# Mutating a minibinder against FliS

The target is the flagellar protein FliS from Clostridium.

Target sequence: MRINFTKKQYETLLEMCLLGAYIIEESTLEVDDNYNEFLKYILEFNDNLRTNEKVFNNFNNLASILINNMDFKEEFLAKYNERTFWKELSSRLAARDALEEIGEELKVEDYNKYLKIKNKYEKKYEEQFNIDKYNNIKLPY

Starting binder: SERERRRLRRAKRYALYLAEAAKKKSGGLITEEDLEKFKRVLEKAEEVPIVVAGLEAFMRGDRERLEEILEEVES

Predicted complex (target, then binder):
């Protein structure tokens, strides 16, 4: 199977692949060679798609893409991390409070009740964090 | 920090992939000797800007600049 990419589509593909590789590496702390080999293959097409060439030839654009990958990653990762931090914190605190309210070992028949309670607390935590962020989260000593 | 070390490791990996591709496409202009010198730069580099500067010199075939960078990281 063969796929044609415009220059813009290749840049988007590369960005998605680099973000994916980052997430995989940070999640497992080990990188499967299969993912590295694919990334190496995709990166080999990079010099055919760069058009920023005033001072640089085809090869100079490769260094720029390495740098842009670092900056691009920070933009998306910062937004993802910020959103996910608050969602995960709210969800985990709500889960804790829901289990405490049930007061016993969670059974299969209680799962819908648990979810209703958890969803209630999760919305409350999300609303409060939108107002206060971490202002009320401090070291205990 | 561990995060900064991982970032540097990734930058070196991507730089090496690009260097190997550039050598392959150079039609002999970039030699195996040039690639080995760049690998020595990567081995010693402690910051991403050094990795980028080395890659740029390598890819342009600027042997003088690549040697300067190597001397900096080995000093």
């Amino acid at each position: 199977m063969r796929i044609n990419f415009t220059k813009k589509q290749y840049e988007t593909l590369l960005e998605m692949c680099l973000l994916g590789a980052y997430i995989i590496e940070e999640s497992t702390l080990e990188v499967d060679d299969n993912y590295n080999e694919f990334l190496k293959y995709i990166l080999e097409f990079n010099d055919n798609l760069r058009t920023n060439e005033k001072v640089f030839n085809n090869f100079n654009n490769l260094a720029s893409i390495l740098i842009n990958n670092m900056d691009f990653k920070e933009e998306f990762l910062a937004k993802y991390n910020e959103r996910t931090f608050w969602k995960e914190l709210s969800s985990r605190l709500a889960a804790r409070d829901a289990l405490e309210e049930i007061g016993e070992e969670l059974k299969v028949e209680d799962y819908n009740k648990y979810l209703k309670i958890k969803n209630k607390y999760e919305k409350k935590y999300e609303e409060q964090f939108n107002i206060d962020k971490y202002n009320n989260i401090k070291l205990p000593y | 920090s561990e995060r900064e070390r991982r970032r540097l490791r990734r930058a070196k990996r991507y730089a090496l992939y690009l260097a190997e591709a550039a050598k392959k496409k150079s039609g002999g202009l970039i030699t195996e000797e040039d690639l080995e010198k760049f690998k020595r730069v990567l081995e010693k580099a402690e910051e991403v800007p050094i990795v980028v500067a080395g890659l740029e010199a390598f890819m342009r075939g600027d042997r003088e600049r690549l040697e300067e960078i190597l001397e900096e990281v080995e000093s």

All structures and binding effects described here are computed predictions, not experimental measurements.

## R5E + L18Q + L55F

In the starting binder, the first baseline, R5 has no stable partner, L18 grazes target L43 and L62, and L55 rests on target A63. Is predicted binding increased, decreased or unchanged by these mutations?

Result: Decreased, so the baseline stays. The binder shifts, with Q18 meeting target L43, L49 and A63, and F55 meeting target F59, A63 and I67. Burying polar glutamine among leucines may be costly.

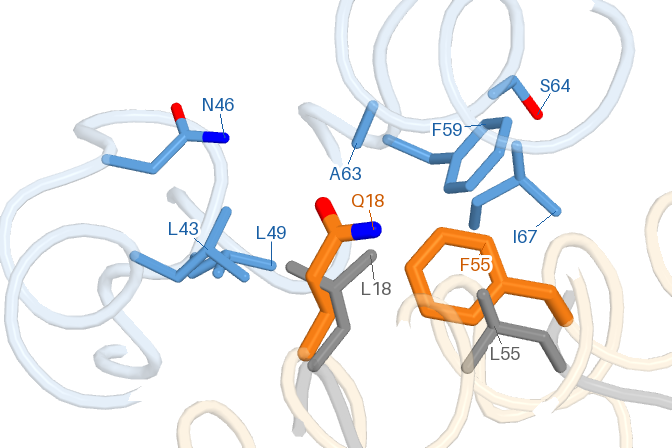
L18Q + L55F near target L43, L49 and I67, with old side chains gray, new ones orange and target residues blue. In every panel, a dashed line is a polar contact in that particular model; a bond that most other predictions lack is treated as absent in the text.

## R10H + A11M + M59Q

Binder R10 touches target Y22 and salt-bridges to E25 and E26. Binder A11 contacts target M70, and M59 contacts target F59 and L62. Does this variant give FliS a stronger partner?

Result: Yes, a far stronger predicted partner, which becomes the baseline. H10 keeps target Y22 and hydrogen-bonds to E26, M11 spans target L66 and M70, and Q59 hydrogen-bonds to the target's L62 backbone. Binder Y14 also gains a hydrogen bond to target N69. Fuller nonpolar packing and new polar bonds may both contribute.

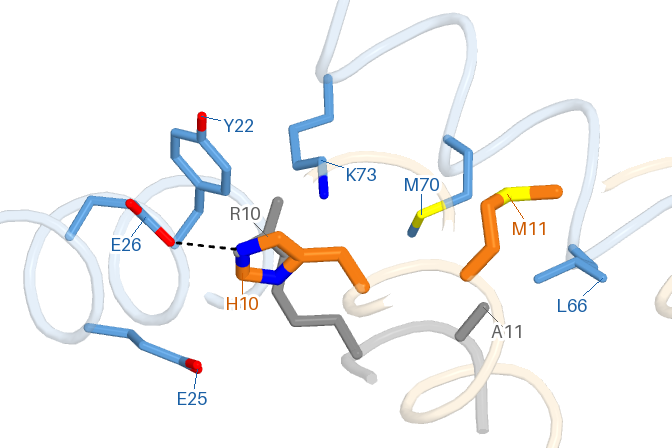
R10H + A11M near target Y22, E26, L66 and M70.

## A15Y + L18R

Binder A15 and L18 both touch target L66, with L18 also reaching target I65. How do these mutations change affinity?

Result: They probably lower it greatly. No reliable bound arrangement emerges, perhaps because this nonpolar patch accommodates neither a bulky ring nor a charge.

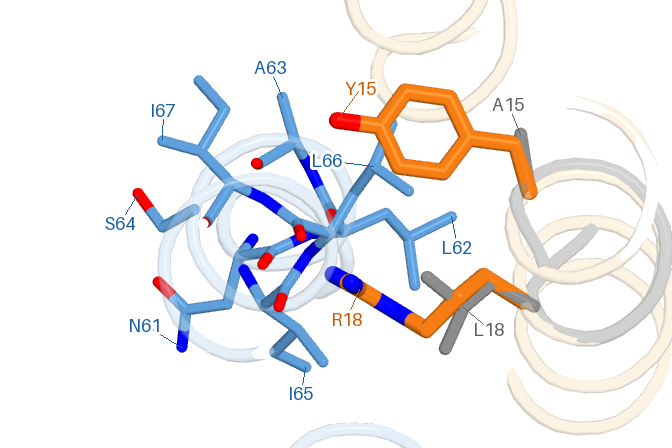
A15Y + L18R overlaid on the baseline pose, near target I65 and L66.

## R6N + R63N

Binder R6 lies against target E26, while R63 has no lasting target contact. Is the binder improved by these mutations?

Result: It appears so; predicted binding improves, and both mutations join the baseline. N6 only brushes target Y22 and E26, N63 still lacks a partner, and binder H10 loses its packing against target E25. These contacts do not explain the gain.

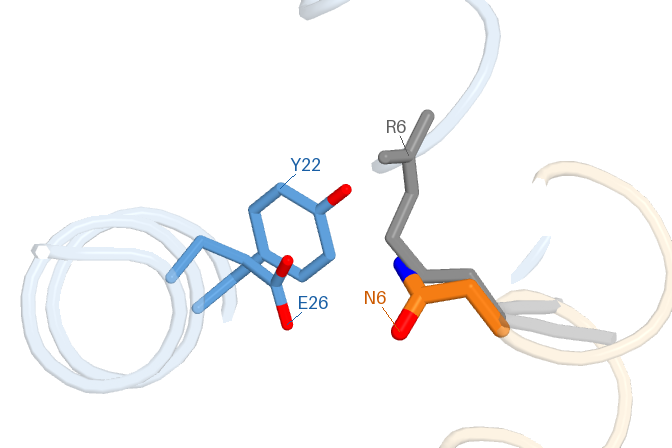
R6N beside target Y22 and E26.

## R9G + V52A

Binder R9 forms salt bridges with target E25 and E26, and V52 touches target I67. Should this pair of mutations be avoided?

Result: Yes, predicted binding drops sharply, and the binder's placement becomes uncertain. Glycine removes a charge and may loosen the first helix, while alanine may fall short of target I67.

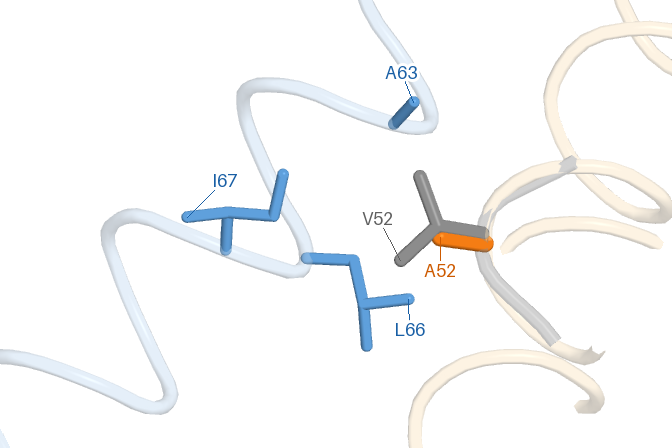
V52A overlaid on the baseline pose, near target I67.

## K25A + L29F

Binder K25 hydrogen-bonds to the target's E44 backbone and touches its L49. Binder loop residue L29 grazes target T51. Is predicted binding increased, decreased or unchanged?

Result: Greatly decreased, with no dependable pose. Losing the lysine's hydrogen bond or crowding the loop could be responsible.

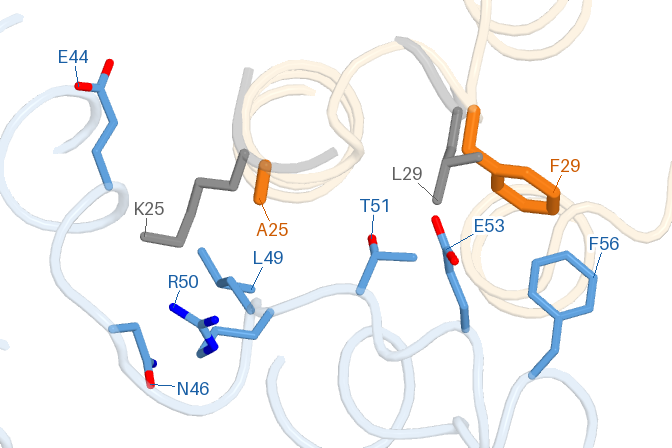
K25A + L29F overlaid on the baseline pose, near target E44, L49 and T51.

## M11A + R13Q + L18Y

Binder M11 covers target L66 and M70, R13 pairs with target E25, and L18 nestles among target L43, I65 and L66. Does this variant give FliS a stronger partner?

Result: No, a much weaker one is predicted. A11 retains only target M70. Q13 hydrogen-bonds to target N36 and Y18 to target N69, which loses its bond to binder Y14. The new bonds apparently cannot offset the lost packing and salt bridge.

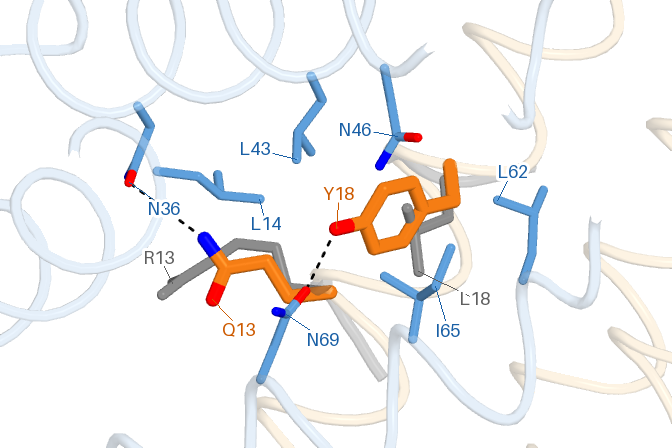
R13Q + L18Y near target N36, L43 and N69.

## M11N + Y17E

Binder M11 sits against target L66 and M70, and Y17 against target L39 and K40. How do these mutations change affinity?

Result: They probably lower it steeply. No convincing complex forms, plausibly because both replacements offer polar groups where nonpolar surface is needed.

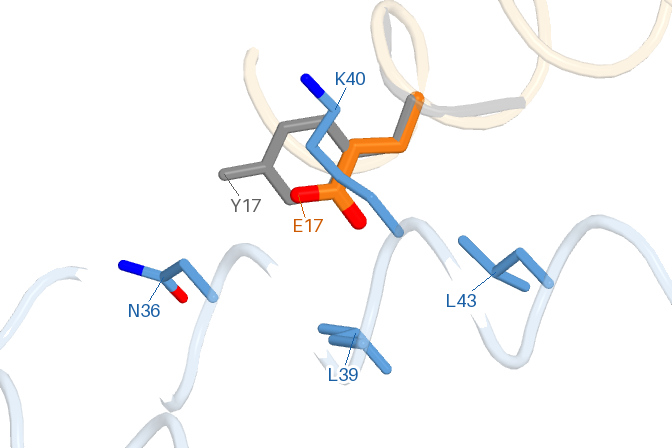
Y17E overlaid on the baseline pose, near target L39 and K40.

## Y14V + L18A + L55M

Binder Y14 contacts target L18, L39, L43, L66 and M70 and hydrogen-bonds to N69. Binder L18 meets target L43, I65 and L66, and L55 meets target L62, A63 and L66. Is the binder improved?

Result: It appears not; predicted binding worsens greatly. V14 keeps only target L18 and L66, A18 touches target L62, and M55 keeps target A63 and L66. The smaller residues at 14 and 18 likely leave the interface underfilled.

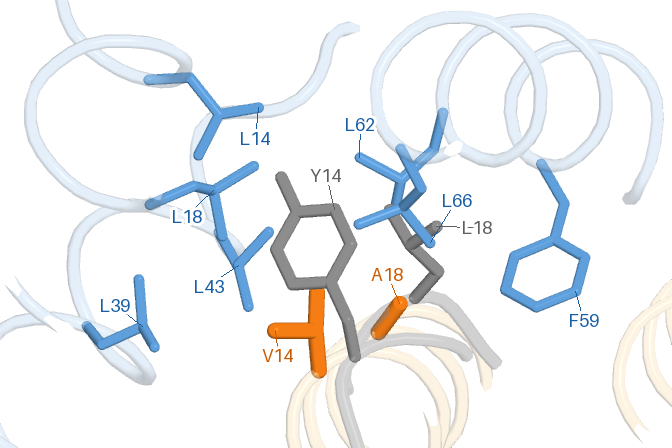
Y14V + L18A near target L18, L39, L43 and L66.

## H10W + L55M + Q59M

Binder H10 engages target Y22 and E26, L55 covers target L62, A63 and L66, and Q59 touches target F59 and L62. Should this combination be avoided?

Result: Yes, modelled binding falls sharply. W10 spreads over target L18, A21, Y22 and E25, M59 keeps the same partners, and M55 merely skims target L66. Binder L18 loses target I65 and L66, suggesting that looser central packing outweighs tryptophan's added contacts.

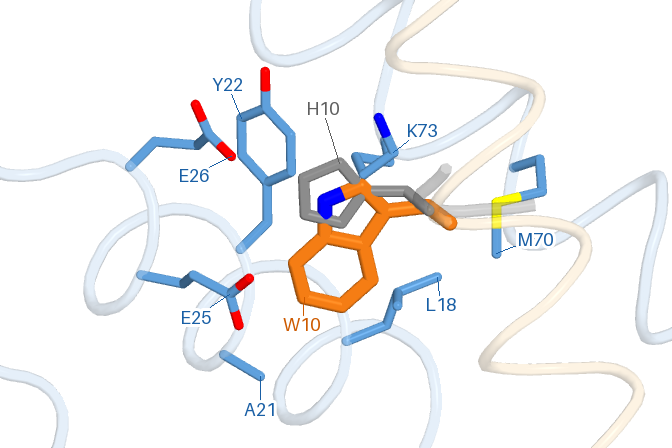
H10W near target L18, A21, Y22 and E25.

## R13Y + L55F + R60K

Binder R13 pairs with target E25, L55 contacts target L62, A63 and L66, and R60 brushes target F59. Is predicted binding increased, decreased or unchanged?

Result: Greatly decreased, without a trustworthy pose. Tyrosine cannot keep the salt bridge, and phenylalanine may fit the leucine's space poorly.

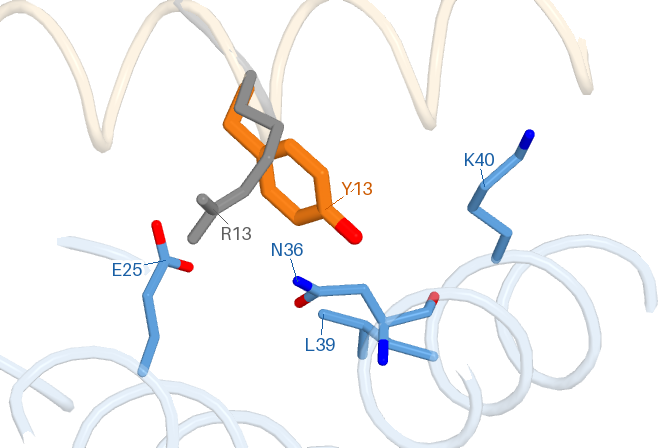
R13Y overlaid on the baseline pose, near target E25 and N36.

## R7Q + R13K + E20V

Binder R7, R13 and E20 form salt bridges with target E74, E25 and K40, respectively. Does this variant give FliS a stronger partner?

Result: No, a far weaker predicted partner with no settled placement. Removing the charges at 7 and 20 likely hurts, and lysine at 13 may lack arginine's reach.

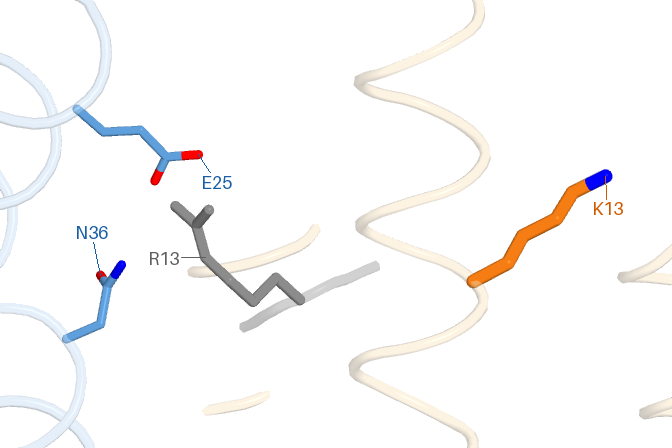
R13K overlaid on the baseline pose, near target E25 and N36.

## A15S + Y17S + Q59R

Binder A15 touches target L66, Y17 touches target L39 and K40, and Q59 touches target F59 and L62. How do these mutations change affinity?

Result: They probably lower it greatly, leaving the pose unresolved. The serines may sacrifice nonpolar packing, while arginine brings charge to a greasy surface.

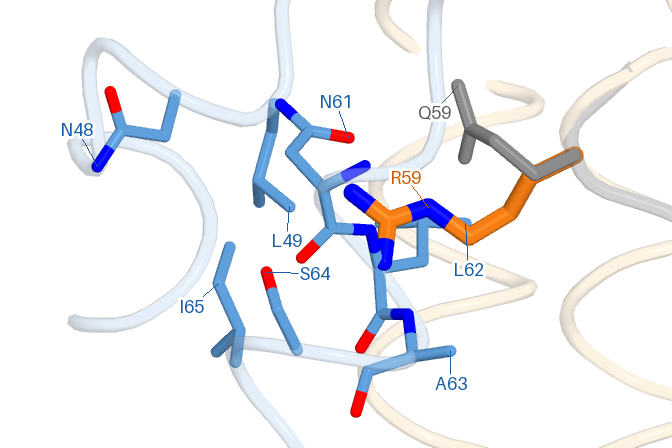
Q59R overlaid on the baseline pose, near target L49 and L62.

## Q59L + R60K

Binder Q59 rests on target F59 and L62, while R60 only grazes target F59. Is the binder improved by these mutations?

Result: It appears not; computed binding is much worse. L59 keeps both partners and K60 skims target F56 and F59, so local contacts explain little. Farther away, binder Y14 loses target L43, L66 and the N69 hydrogen bond, which may account for the decline.

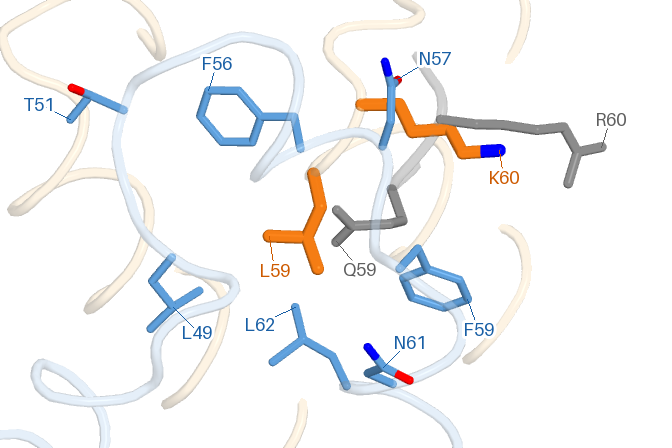
Q59L + R60K near target F56, F59 and L62.

## R9F + H10N + E56D

Binder R9 pairs with target E25 and E26, H10 engages target Y22 and E26, and E56 touches target A63. Should this combination be avoided?

Result: Yes, predicted binding drops steeply, and no clear pose emerges. Losing both the positive charge and the histidine ring may release this acidic patch.

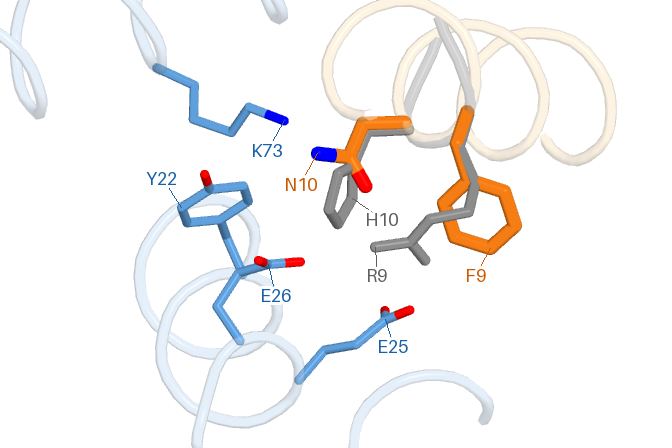
R9F + H10N overlaid on the baseline pose, near target Y22, E25 and E26.

## R9M + L18R + G61Q

Binder R9 bridges target E25 and E26, L18 contacts target L43, I65 and L66, and loop residue G61 has no regular partner. Is predicted binding increased, decreased or unchanged?

Result: Greatly decreased, with no reliable complex. A plausible cause is that positive charge leaves an acidic patch and enters a nonpolar one.

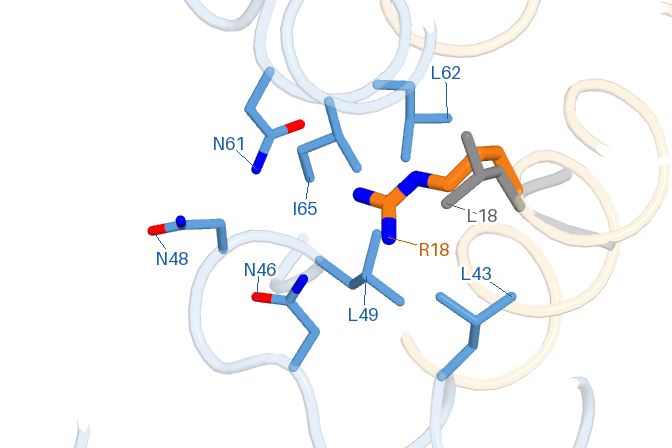
L18R overlaid on the baseline pose, near target L43, L62 and I65.

## M11I + Y17K + E20P

Binder M11 covers target L66 and M70, Y17 lies along target L39 and K40, and E20 pairs with that lysine. Does this variant give FliS a stronger partner?

Result: No, a much weaker one is expected, and its position is uncertain. Proline may disrupt the first helix, and K17 may repel target K40.

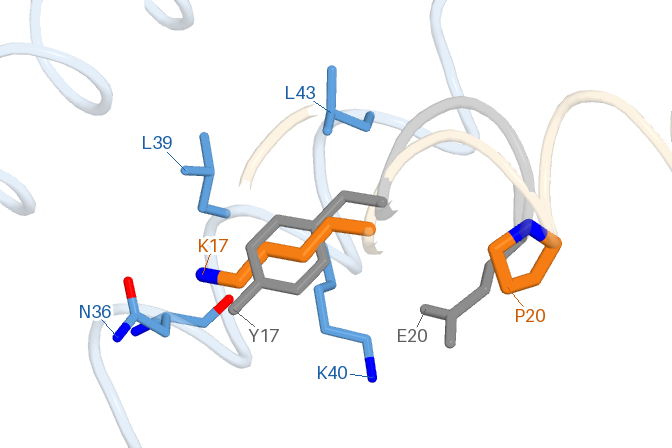
Y17K + E20P overlaid on the baseline pose, near target L39 and K40.

## R9K + L55N

Binder R9 pairs with target E25 and E26, and L55 sits against target L62, A63 and L66. How do these mutations change affinity?

Result: They probably lower it sharply, with no credible pose. Asparagine likely suits the nonpolar patch poorly, though lysine may also bridge the glutamates less well.

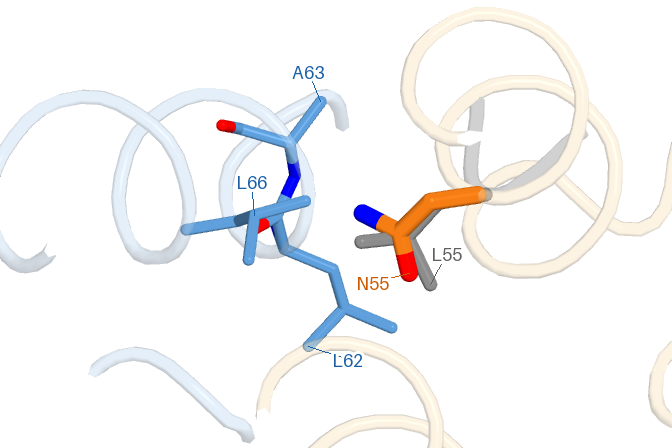
L55N overlaid on the baseline pose, near target L62, A63 and L66.

## What FliS wants from a binder

The best design carries R6N + R10H + A11M + M59Q + R63N and is predicted to bind far better than the starting binder.

Final binder: SERERNRLRHMKRYALYLAEAAKKKSGGLITEEDLEKFKRVLEKAEEVPIVVAGLEAFQRGDNERLEEILEEVES

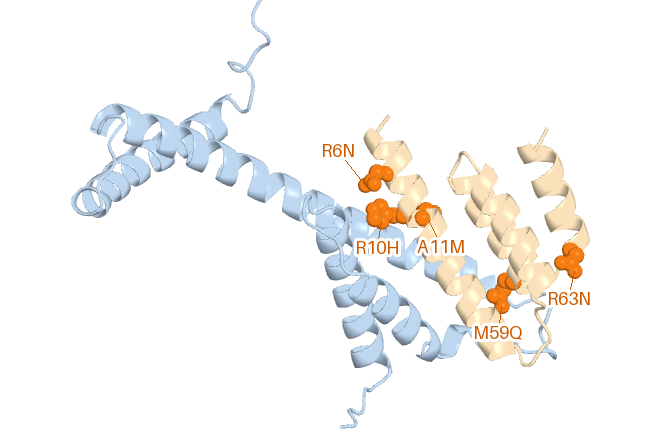
The final complex, with FliS pale blue, the binder pale orange and side chains that differ from the start as orange spheres.

Because every variant combines mutations, preferences at single positions are inferences. The predictions favor a nonpolar center of binder M11, Y14, A15, Y17, L18 and L55 against target L39, L43, L62, I65, L66 and M70, with Y14 also hydrogen-bonding to target N69.

Around it, they favor complementary charges: binder R9 and R13 at the target's E25 and E26 patch, R7 at target E74, E20 at target K40, and K24 and K25 near target E44. Histidine at binder position 10 and glutamine at 59 accompany the best outcomes.

They disfavor combinations that shrink binder positions 11, 14 or 17, replace leucine at 18 or 55, strip away the surrounding salt bridges, or put glycine or proline into the first helix.